# Nanobody substitutions against a Phenylobacterium BON domain-containing protein

Target, a BON domain-containing protein from Phenylobacterium: MPELAIYPISDLRIRVEVQDRLRHTPGLDASDIEVKVDHCEVRLGGVVWSDADALRAVAVAVAVDGVKRVKNTLLVQAKRGGMGTGFLAP

Starting binder, a 125-residue nanobody: QVQLQESGGGLVQAGGSLRLSCAASGRTSTIVAMGWFRQAPGKEREFVATITLAGGRTYYTDSVKGRFTISRDNAKNTVYLQMNSLKPDDTAVYYCAADPWLGREPDDLADADYWGQGTQVTVSS

Backbone model:
Amino acid sequence: MPELAIYPISDLRIRVEVQDRLRHTPGLDASDIEVKVDHCEVRLGGVVWSDADALRAVAVAVAVDGVKRVKNTLLVQAKRGGMGTGFLAP
Amino acid sequence: QVQLQESGGGLVQAGGSLRLSCAASGRTSTIVAMGWFRQAPGKEREFVATITLAGGRTYYTDSVKGRFTISRDNAKNTVYLQMNSLKPDDTAVYYCAADPWLGREPDDLADADYWGQGTQVTVSS
């Protein structure tokens, strides 16, 4: 559970919008992505399954109105039964 | 947690070309932007070029536009600076930078988290 915090209205709107856009991004499994917003700066954490997915998630988040910048703290993990993909591509 | 190693510097005559490379190692999956800076003796470090890793968008300082090209090989975690039509004024130590932050506006990466040790480029007349 997130800690109780006082969020500016813009940060709350940004978090909801980033989460919504990530969920609706074709080909991106966003179920384990965590979104934190502070002073219009977004931090993306949690897990994705390829370097390309990490870069796509950052690009989606930075495009949201009001976002100043996005920090990529995503952990890239290989899915069970497969080896890591090995390529970074948009 | 990220190391950057530049290579490809050297001595070249004016009008010549060099290609610099910057190889990233360590926890490279968090990097979202990379770029090049340079510093001549007695001068402040100066922005040269940046590239975003998603979409490959580039930005250059005015004095190198049309002569330098930044590019990335995603498979090798390596960024390149192709330097053509070199002038003596391009003489400097060239530094690679990398950052986990991506801004909405173009950014010269002056506050990047990771920096290389630099490679010398010397352009003789």

The site combines a target helix bearing Leu55, Val58 and Val62, a loop from Val64 to Lys68, and a strand from Arg69 to Asn72, with Glu41 and Arg43 on another strand. Binder CDR3 runs along the Arg69 strand, CDR1 meets Asn72 and the helix, and CDR2 rests on Leu55. Numbering is sequential along each chain and follows no antibody scheme.

Every structure and binding outcome here is computed, not measured. Substitutions are always in the binder, and each design is compared with its parent, the best design so far.

## 1. Arg27Ser, Ser29Leu, Ala54His

In CDR1, Arg27 grazes target Thr73 and Leu74, while Ser29 lies against Val76 and makes a backbone hydrogen bond to Asn72. CDR2's Ala54 touches target Leu55. The predicted effect on binding is unfavorable, so the parent stays.

His54 extends to target Arg56 and Ala59, but neither Ser27 nor Leu29 keeps a steady contact. Weaker CDR1 anchoring may outweigh the added helix contact.

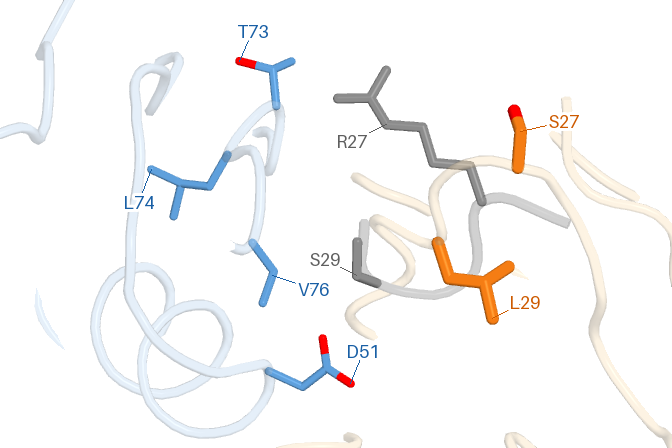
Ser29Leu and Arg27Ser near target Asp51, Thr73, Leu74 and Val76, with old side chains gray, new ones orange and target residues blue. The close-ups each come from a single predicted structure, whose polar contacts are dashed; the text goes by what most predictions agree on, which may be fewer bonds.

## 2. Ala54Asn, Leu102Glu, Arg104Gly

Binder Ala54 touches target Leu55. In CDR3, Leu102 contacts target Val58 and pairs backbones with Val70. Arg104 hydrogen-bonds to the target backbone at Val62, Ala63 and Val64, pairs backbones with Lys68 and forms a salt bridge with Asp65. With these substitutions, the modelled hold on the target loosens sharply.

No reliable pose emerges. Placing a charge beside a hydrophobic helix and removing the side chain at 104 are both plausible causes.

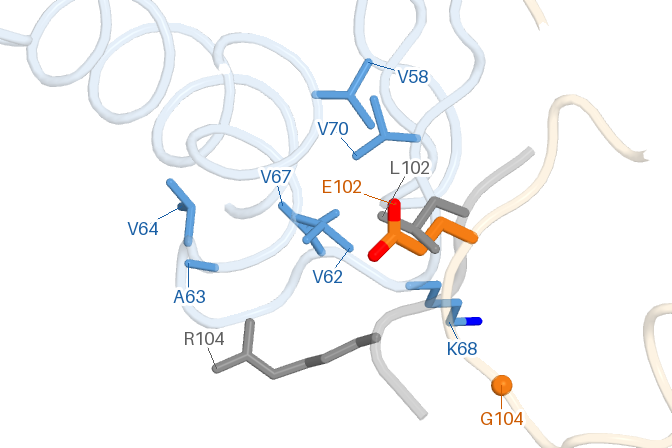
Arg104Gly and Leu102Glu, laid onto the parent's pose, near target Val58, Val62, Val64 and Val70.

## 3. Thr30Ser, Leu102Phe, Arg104Phe

CDR1's Thr30 contacts target Asn72 and makes a backbone hydrogen bond to it. Leu102 and Arg104 hold the target's helix and following loop. Per the model, this set probably lowers affinity greatly.

The binder cannot be placed with confidence. Phenylalanine's ring cannot donate arginine's hydrogen bonds, and it may be too bulky at 102.

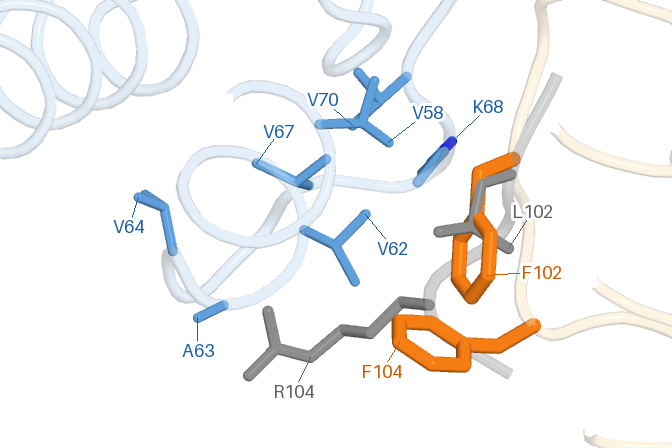
Arg104Phe and Leu102Phe near target Val58, Val62, Val64 and Lys68.

## 4. Ile31Phe, Leu53Phe, Gly103Lys

Ile31 in CDR1 brushes target Leu55, and Leu53 in CDR2 rests against it. Gly103 in CDR3 skims target Val62, Lys68 and Arg69. The substitutions render the binder about as potent in the prediction as before, and the parent is kept.

Both phenylalanines repeat the old contacts, and Lys103 lies along target Arg69. Meanwhile, Ser29 loses its bond to Asn72, Ala54 leaves Leu55, and Arg104 releases Ala63. Gains and losses may cancel.

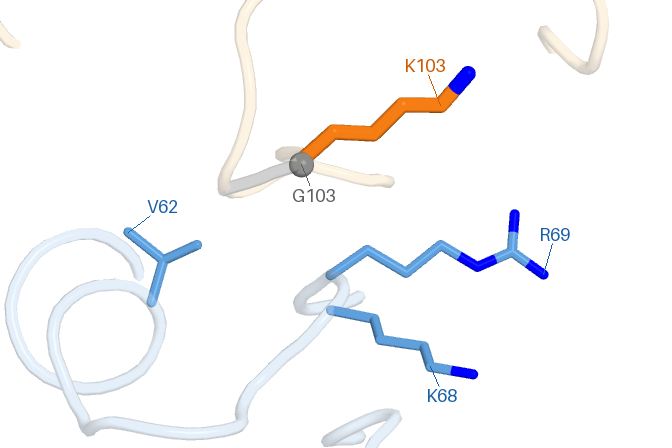
Gly103Lys near target Val62, Lys68 and Arg69.

## 5. Pro100Asn, Leu102Gly

CDR3's Pro100 contacts target Lys71 and pairs backbones with Asn72, while Leu102 touches Val58. Flag on this pair: a predicted affinity loss.

Asn100 preserves proline's contacts. Gly102 keeps the pairing with target Val70 but loses Val58, and Arg104 lets go of the Val62 to Val64 backbone. Strand pairing alone appears insufficient, and a more flexible CDR3 may also contribute.

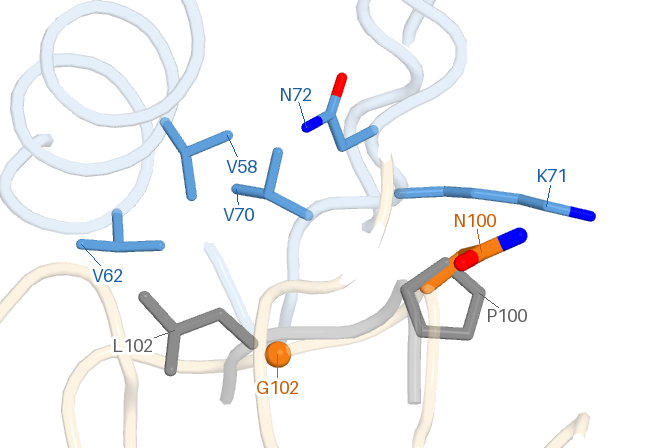
Leu102Gly and Pro100Asn near target Val58, Val70, Lys71 and Asn72.

## 6. Ser29Val, Thr30Leu, Trp101Tyr

Ser29 and Thr30 both make backbone hydrogen bonds to target Asn72. CDR3's Trp101 spreads across target Glu41, Arg43, Arg69, Val70 and Lys71. The computed effect on binding is strongly unfavorable.

Val29 keeps its contacts and adds target Asp51, but Leu30 trades Asn72 for Thr73. Tyr101 reaches only Arg69 and Lys71, suggesting that its smaller ring cannot span both strands.

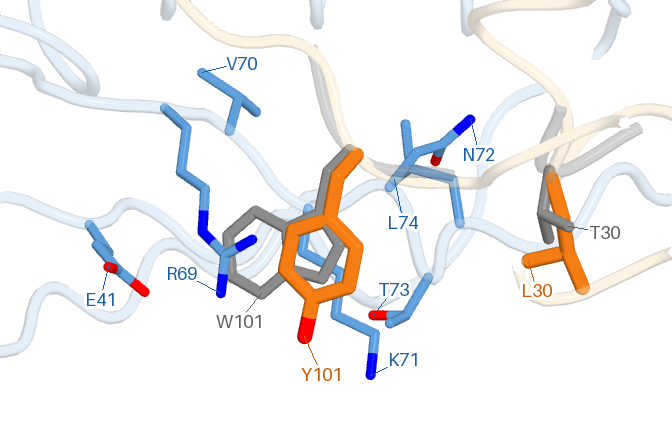
Trp101Tyr and Thr30Leu near target Glu41, Arg69, Lys71 and Asn72.

## 7. Pro100Asp, Trp101Glu

Pro100 and Trp101 both lie against target Lys71, with the tryptophan also covering the neighboring strand. With this pair, the binder's predicted grip loosens.

Asp100 gains a salt bridge with Lys71. Glu101 retains only the Lys71 contact and sits near the like charge of target Glu41, while Arg104 loses its links to Ala63 and Asp65. The new ion pair apparently cannot offset these costs.

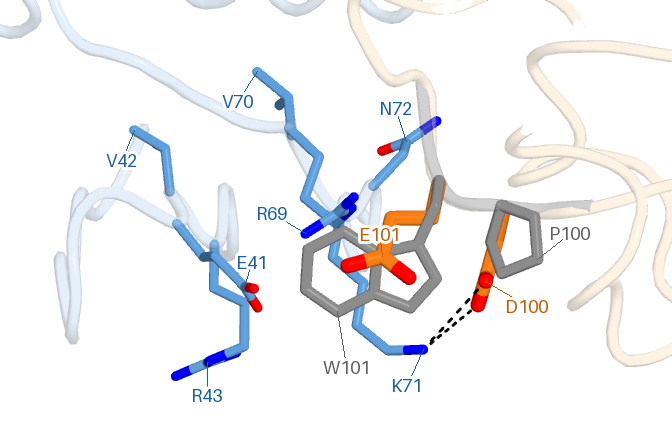
Trp101Glu and Pro100Asp near target Glu41, Arg43, Arg69 and Lys71.

## 8. Ala54Val, Trp101Phe

Binder Ala54 touches the target helix at Leu55, and Trp101 bridges the target's strands. According to the model, these substitutions probably reduce affinity substantially.

Val54 adds target Val58 and Ala59, although binder Val32 loses Leu55. Like tyrosine, Phe101 covers only Arg69 and Lys71, again pointing to ring size.

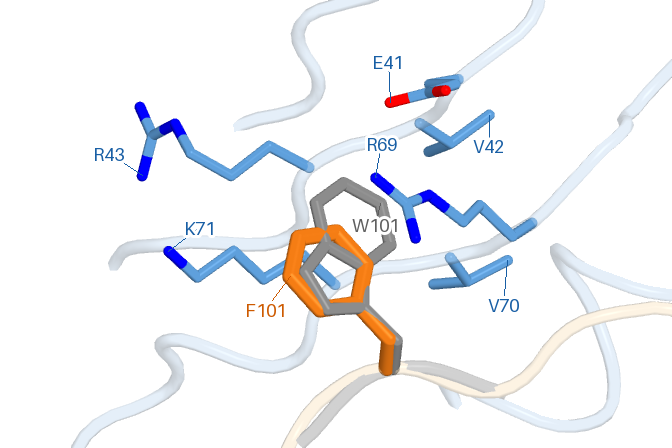
Trp101Phe near target Glu41, Arg43, Arg69 and Lys71.

## 9. Leu53Tyr, Trp101Glu, Leu102Phe

Leu53 and Leu102 meet the target helix at Leu55 and Val58, respectively, and Trp101 covers the strands. The set is expected to render the binder far less potent.

No dependable pose is found. Disturbing adjacent CDR3 anchors probably matters, though the share due to Tyr53 is unknown.

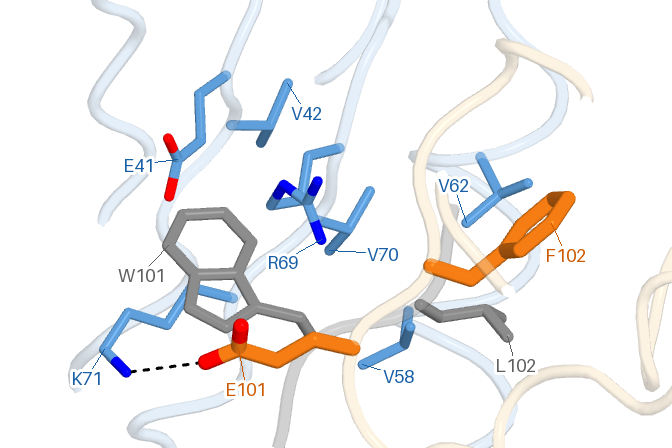
Trp101Glu and Leu102Phe near target Glu41, Val58, Arg69 and Lys71.

## 10. Leu102Val, Gly103Pro

Leu102 contacts target Val58 and pairs with Val70, while Gly103 passes lightly over Val62, Lys68 and Arg69. Flag on this design: a large predicted affinity loss.

The binder's position is again uncertain. Valine may be too short for the helix, and proline may bend CDR3 out of its pairing geometry.

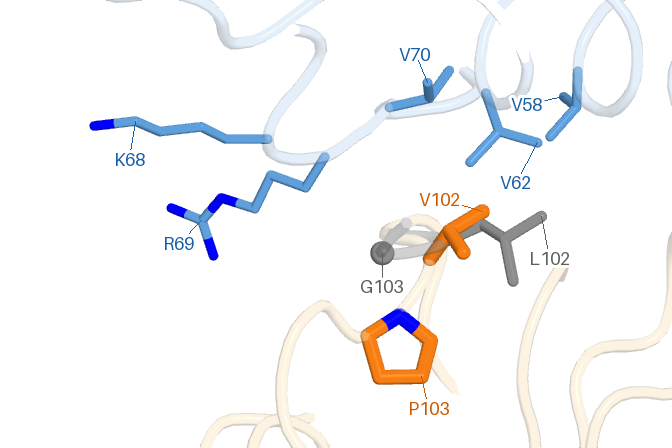
Leu102Val and Gly103Pro near target Val58, Val62, Arg69 and Val70.

## 11. Thr30Ile, Ile31Leu, Gly103Glu

Thr30 holds target Asn72, Ile31 brushes Leu55, and Gly103 passes close to Arg69. The predicted effect on binding is favorable. This design becomes the parent, carrying all three substitutions forward.

Ile30 keeps the Asn72 contacts and adds target Thr73, while Leu31 lightly touches Leu55 and Asn72. Glu103 lies against target Arg69 and forms a salt bridge with it, although Arg104 loses its bond to Ala63. Charge complementarity is an attractive explanation, but the CDR1 changes may also contribute.

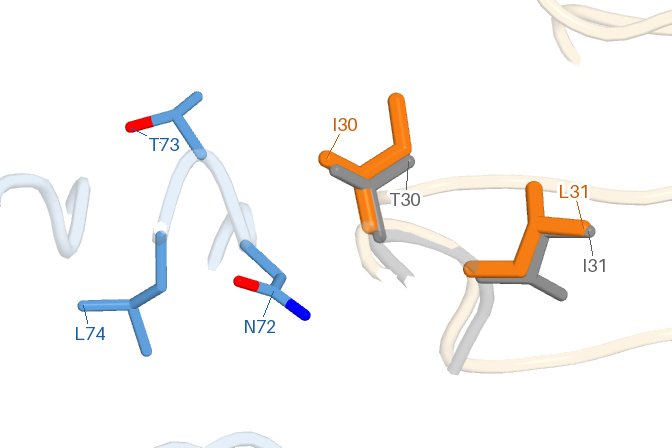
Thr30Ile and Ile31Leu near target Asn72, Thr73 and Leu74.

## 12. Ser29Ile, Leu53Phe, Arg104Lys

Ser29 engages target Asn72 and Val76, and Leu53 touches Leu55. In this parent, Arg104 bonds to the target backbone at Val62, Val64 and Lys68. With these substitutions, the computed hold loosens markedly.

Ile29 only grazes Asn72. Phe53 stays on Leu55, but binder Ala54 leaves it, and Ile30 picks up target Asp51. Lys104 keeps the Val64 and Lys68 bonds and touches Val62 without bonding to it. Disrupted anchoring at 29 is one possible cause.

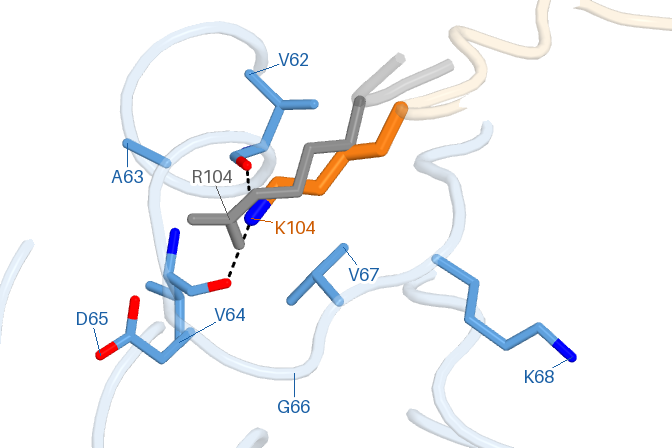
Arg104Lys near target Val62, Val64, Asp65 and Lys68.

## 13. Ser29Arg, Ile30Leu

Both original residues make backbone hydrogen bonds to target Asn72, with Ser29 also touching Val76 and Ile30 touching Thr73. Per the model, affinity probably falls steeply.

Arg29 gains a salt bridge with target Asp51 and a backbone bond with Gly86, while Leu30 retains only Thr73. Neither holds Asn72, which suggests that the new partners are poor replacements for it.

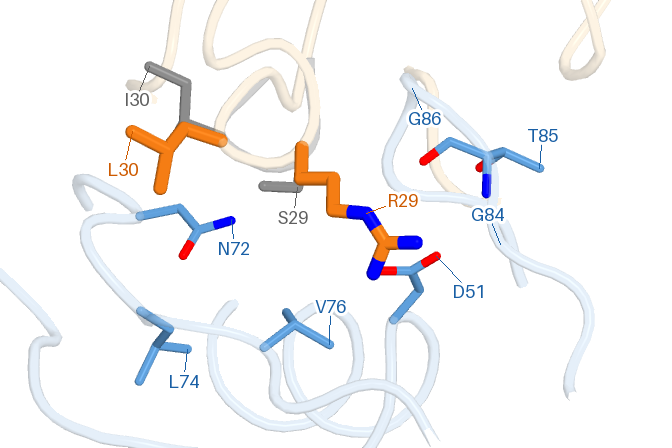
Ser29Arg and Ile30Leu near target Asp51, Asn72, Val76 and Gly86.

## 14. Leu31Val, Arg104Glu

Leu31 skims target Leu55 and Asn72, and Arg104 bonds to the backbone where the target helix ends. In the prediction, the pair renders the binder much less potent.

Val31 still brushes Leu55. Glu104 makes only glancing contact with target Val62, Val67 and Lys68, and Glu103 loses its salt bridge. The end of a helix exposes carbonyl oxygens, which likely welcome a positive hydrogen-bond donor and repel a carboxylate.

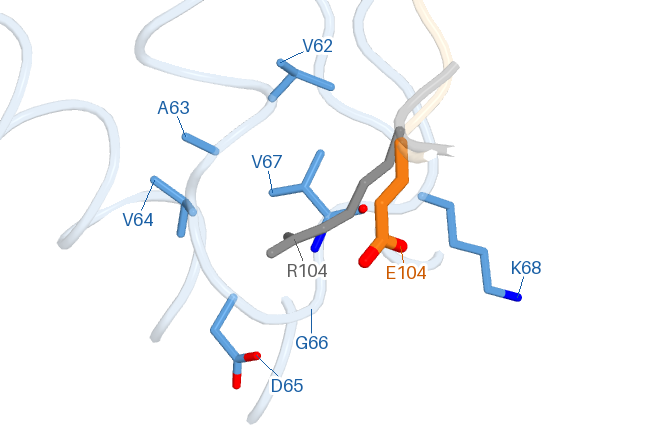
Arg104Glu near target Val62, Val64, Val67 and Lys68.

## 15. Trp101Phe, Glu103Trp

Trp101 spans the target's strands, and Glu103 pairs its charge with target Arg69. Flag on these substitutions: a major predicted drop in affinity.

Phe101 keeps target Glu41, Arg69 and Lys71 but misses Arg43 and Val70. Trp103 touches Arg69 without a salt bridge. A tryptophan at 103 does not seem to compensate for either loss.

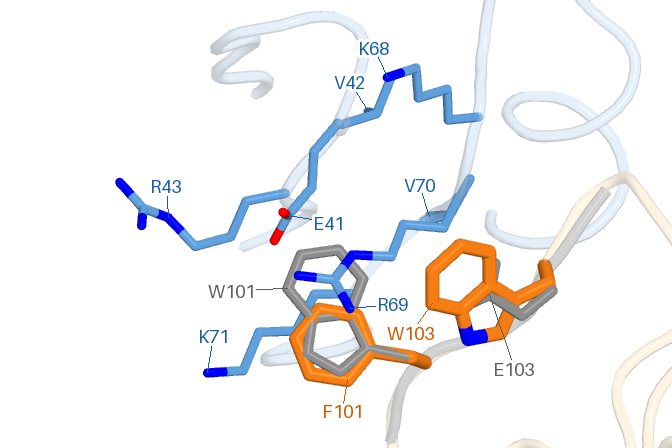
Trp101Phe and Glu103Trp near target Glu41, Arg43, Arg69 and Lys71.

## 16. Ile30Thr, Glu103Leu, Asp108Pro

Ile30 engages target Asn72 and Thr73, Glu103 engages Arg69, and CDR3's Asp108 has no stable target contact. The modelled effect on binding is heavily unfavorable.

Thr30 touches Asn72 without the hydrogen bond, and Ser29 loses target Val76. Leu103 contacts Arg69 but cannot pair with its charge. Pro108 stays off the target. Undoing the earlier changes at 30 and 103 may explain part of the loss, and proline could also distort the loop.

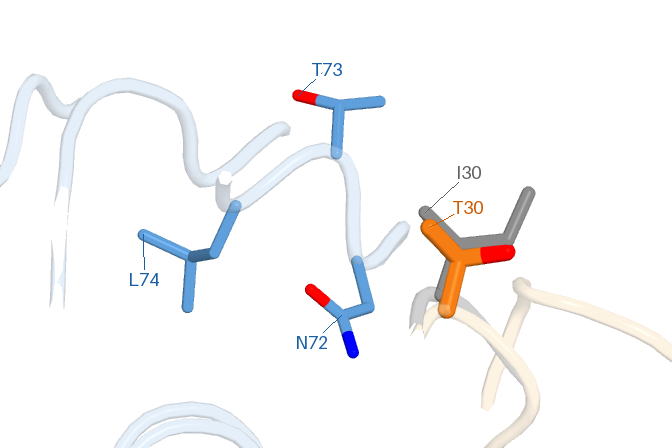
Ile30Thr near target Asn72, Thr73 and Leu74.

## 17. Trp101Phe, Glu103Leu

Trp101 and Glu103 both contact target Arg69, one with its ring and the other with a salt bridge. With this pair, the predicted hold slackens severely.

The model yields no trustworthy pose. Shrinking the ring while removing the charge probably leaves too little to secure CDR3 on the strand.

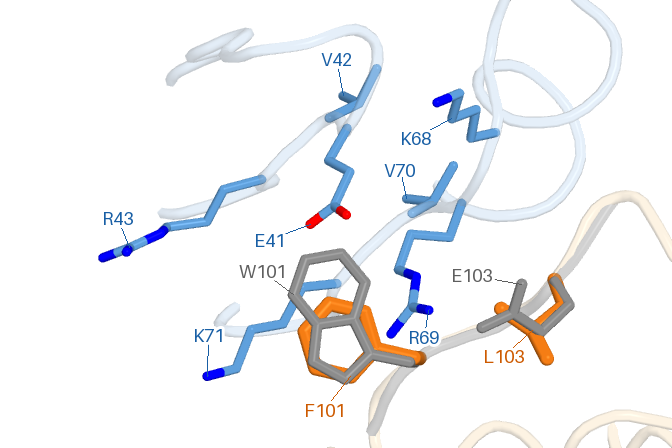
Trp101Phe and Glu103Leu near target Glu41, Arg43, Arg69 and Lys71.

## 18. Ala33Thr, Arg104Lys

CDR1's Ala33 has no lasting target contact, while Arg104 bonds to the target backbone at Val62, Val64 and Lys68. Per the model, the pair probably boosts affinity, and both substitutions are kept.

Lys104 preserves those bonds and also nestles against Val62. Thr33 stays off the target, so any effect from it is presumably indirect. Neither can be credited alone, but lysine's fit here suggests that design 12 suffered from its other substitutions.

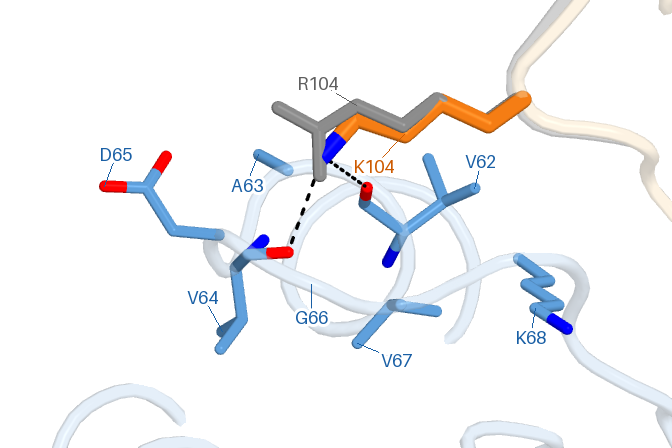
Arg104Lys near target Val62, Ala63, Val64 and Lys68.

## Final design

Design 18 is the best overall, carrying Thr30Ile, Ile31Leu, Ala33Thr, Gly103Glu and Arg104Lys. It is predicted to bind far better than the starting nanobody, with a confidently modelled interface.

Final sequence: QVQLQESGGGLVQAGGSLRLSCAASGRTSILVTMGWFRQAPGKEREFVATITLAGGRTYYTDSVKGRFTISRDNAKNTVYLQMNSLKPDDTAVYYCAADPWLEKEPDDLADADYWGQGTQVTVSS

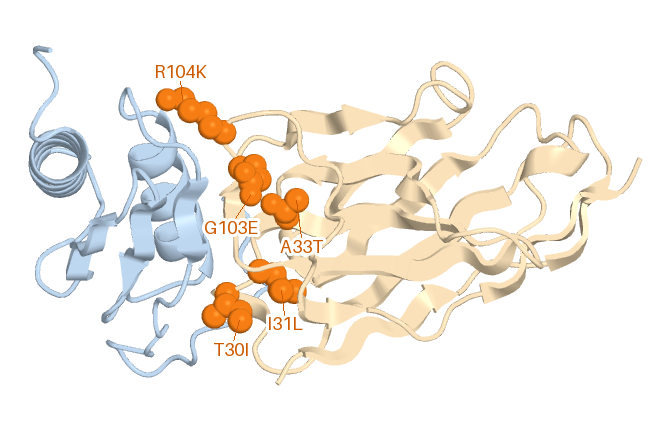
The whole final complex, with the target pale blue, the binder pale orange and side chains that differ from the start as orange spheres.

## What this target wants

The predictions favor a CDR3 whose backbone pairs with target Asn72, Val70 and Lys68 through binder positions 100, 102 and 104. They favor keeping Pro100 against Lys71, a broad tryptophan at 101 across the strands, and leucine at 102 against Val58 and Val62. Glutamate at 103 complements target Arg69, and a long, positive side chain at 104, lysine or arginine, suits the backbone at the helix end.

In CDR1, the favored arrangement is a small serine at 29 and isoleucine at 30, both with backbone bonds to target Asn72. Hydrophobic Val32, Leu53 and Ala54 cover target Leu55, and enlarging 53 or 54 brings no predicted gain in the combinations tried.

The predictions disfavor smaller rings or an acid at 101, every tested replacement for Leu102, proline or bulky nonpolar residues at 103, and a neutral or acidic residue at 104. Larger side chains at 29 and leucine at 30 also appear only in designs predicted to bind worse. Because substitutions always come in groups, these preferences are inferences, but together they favor keeping the existing anchors over trading them for new contacts.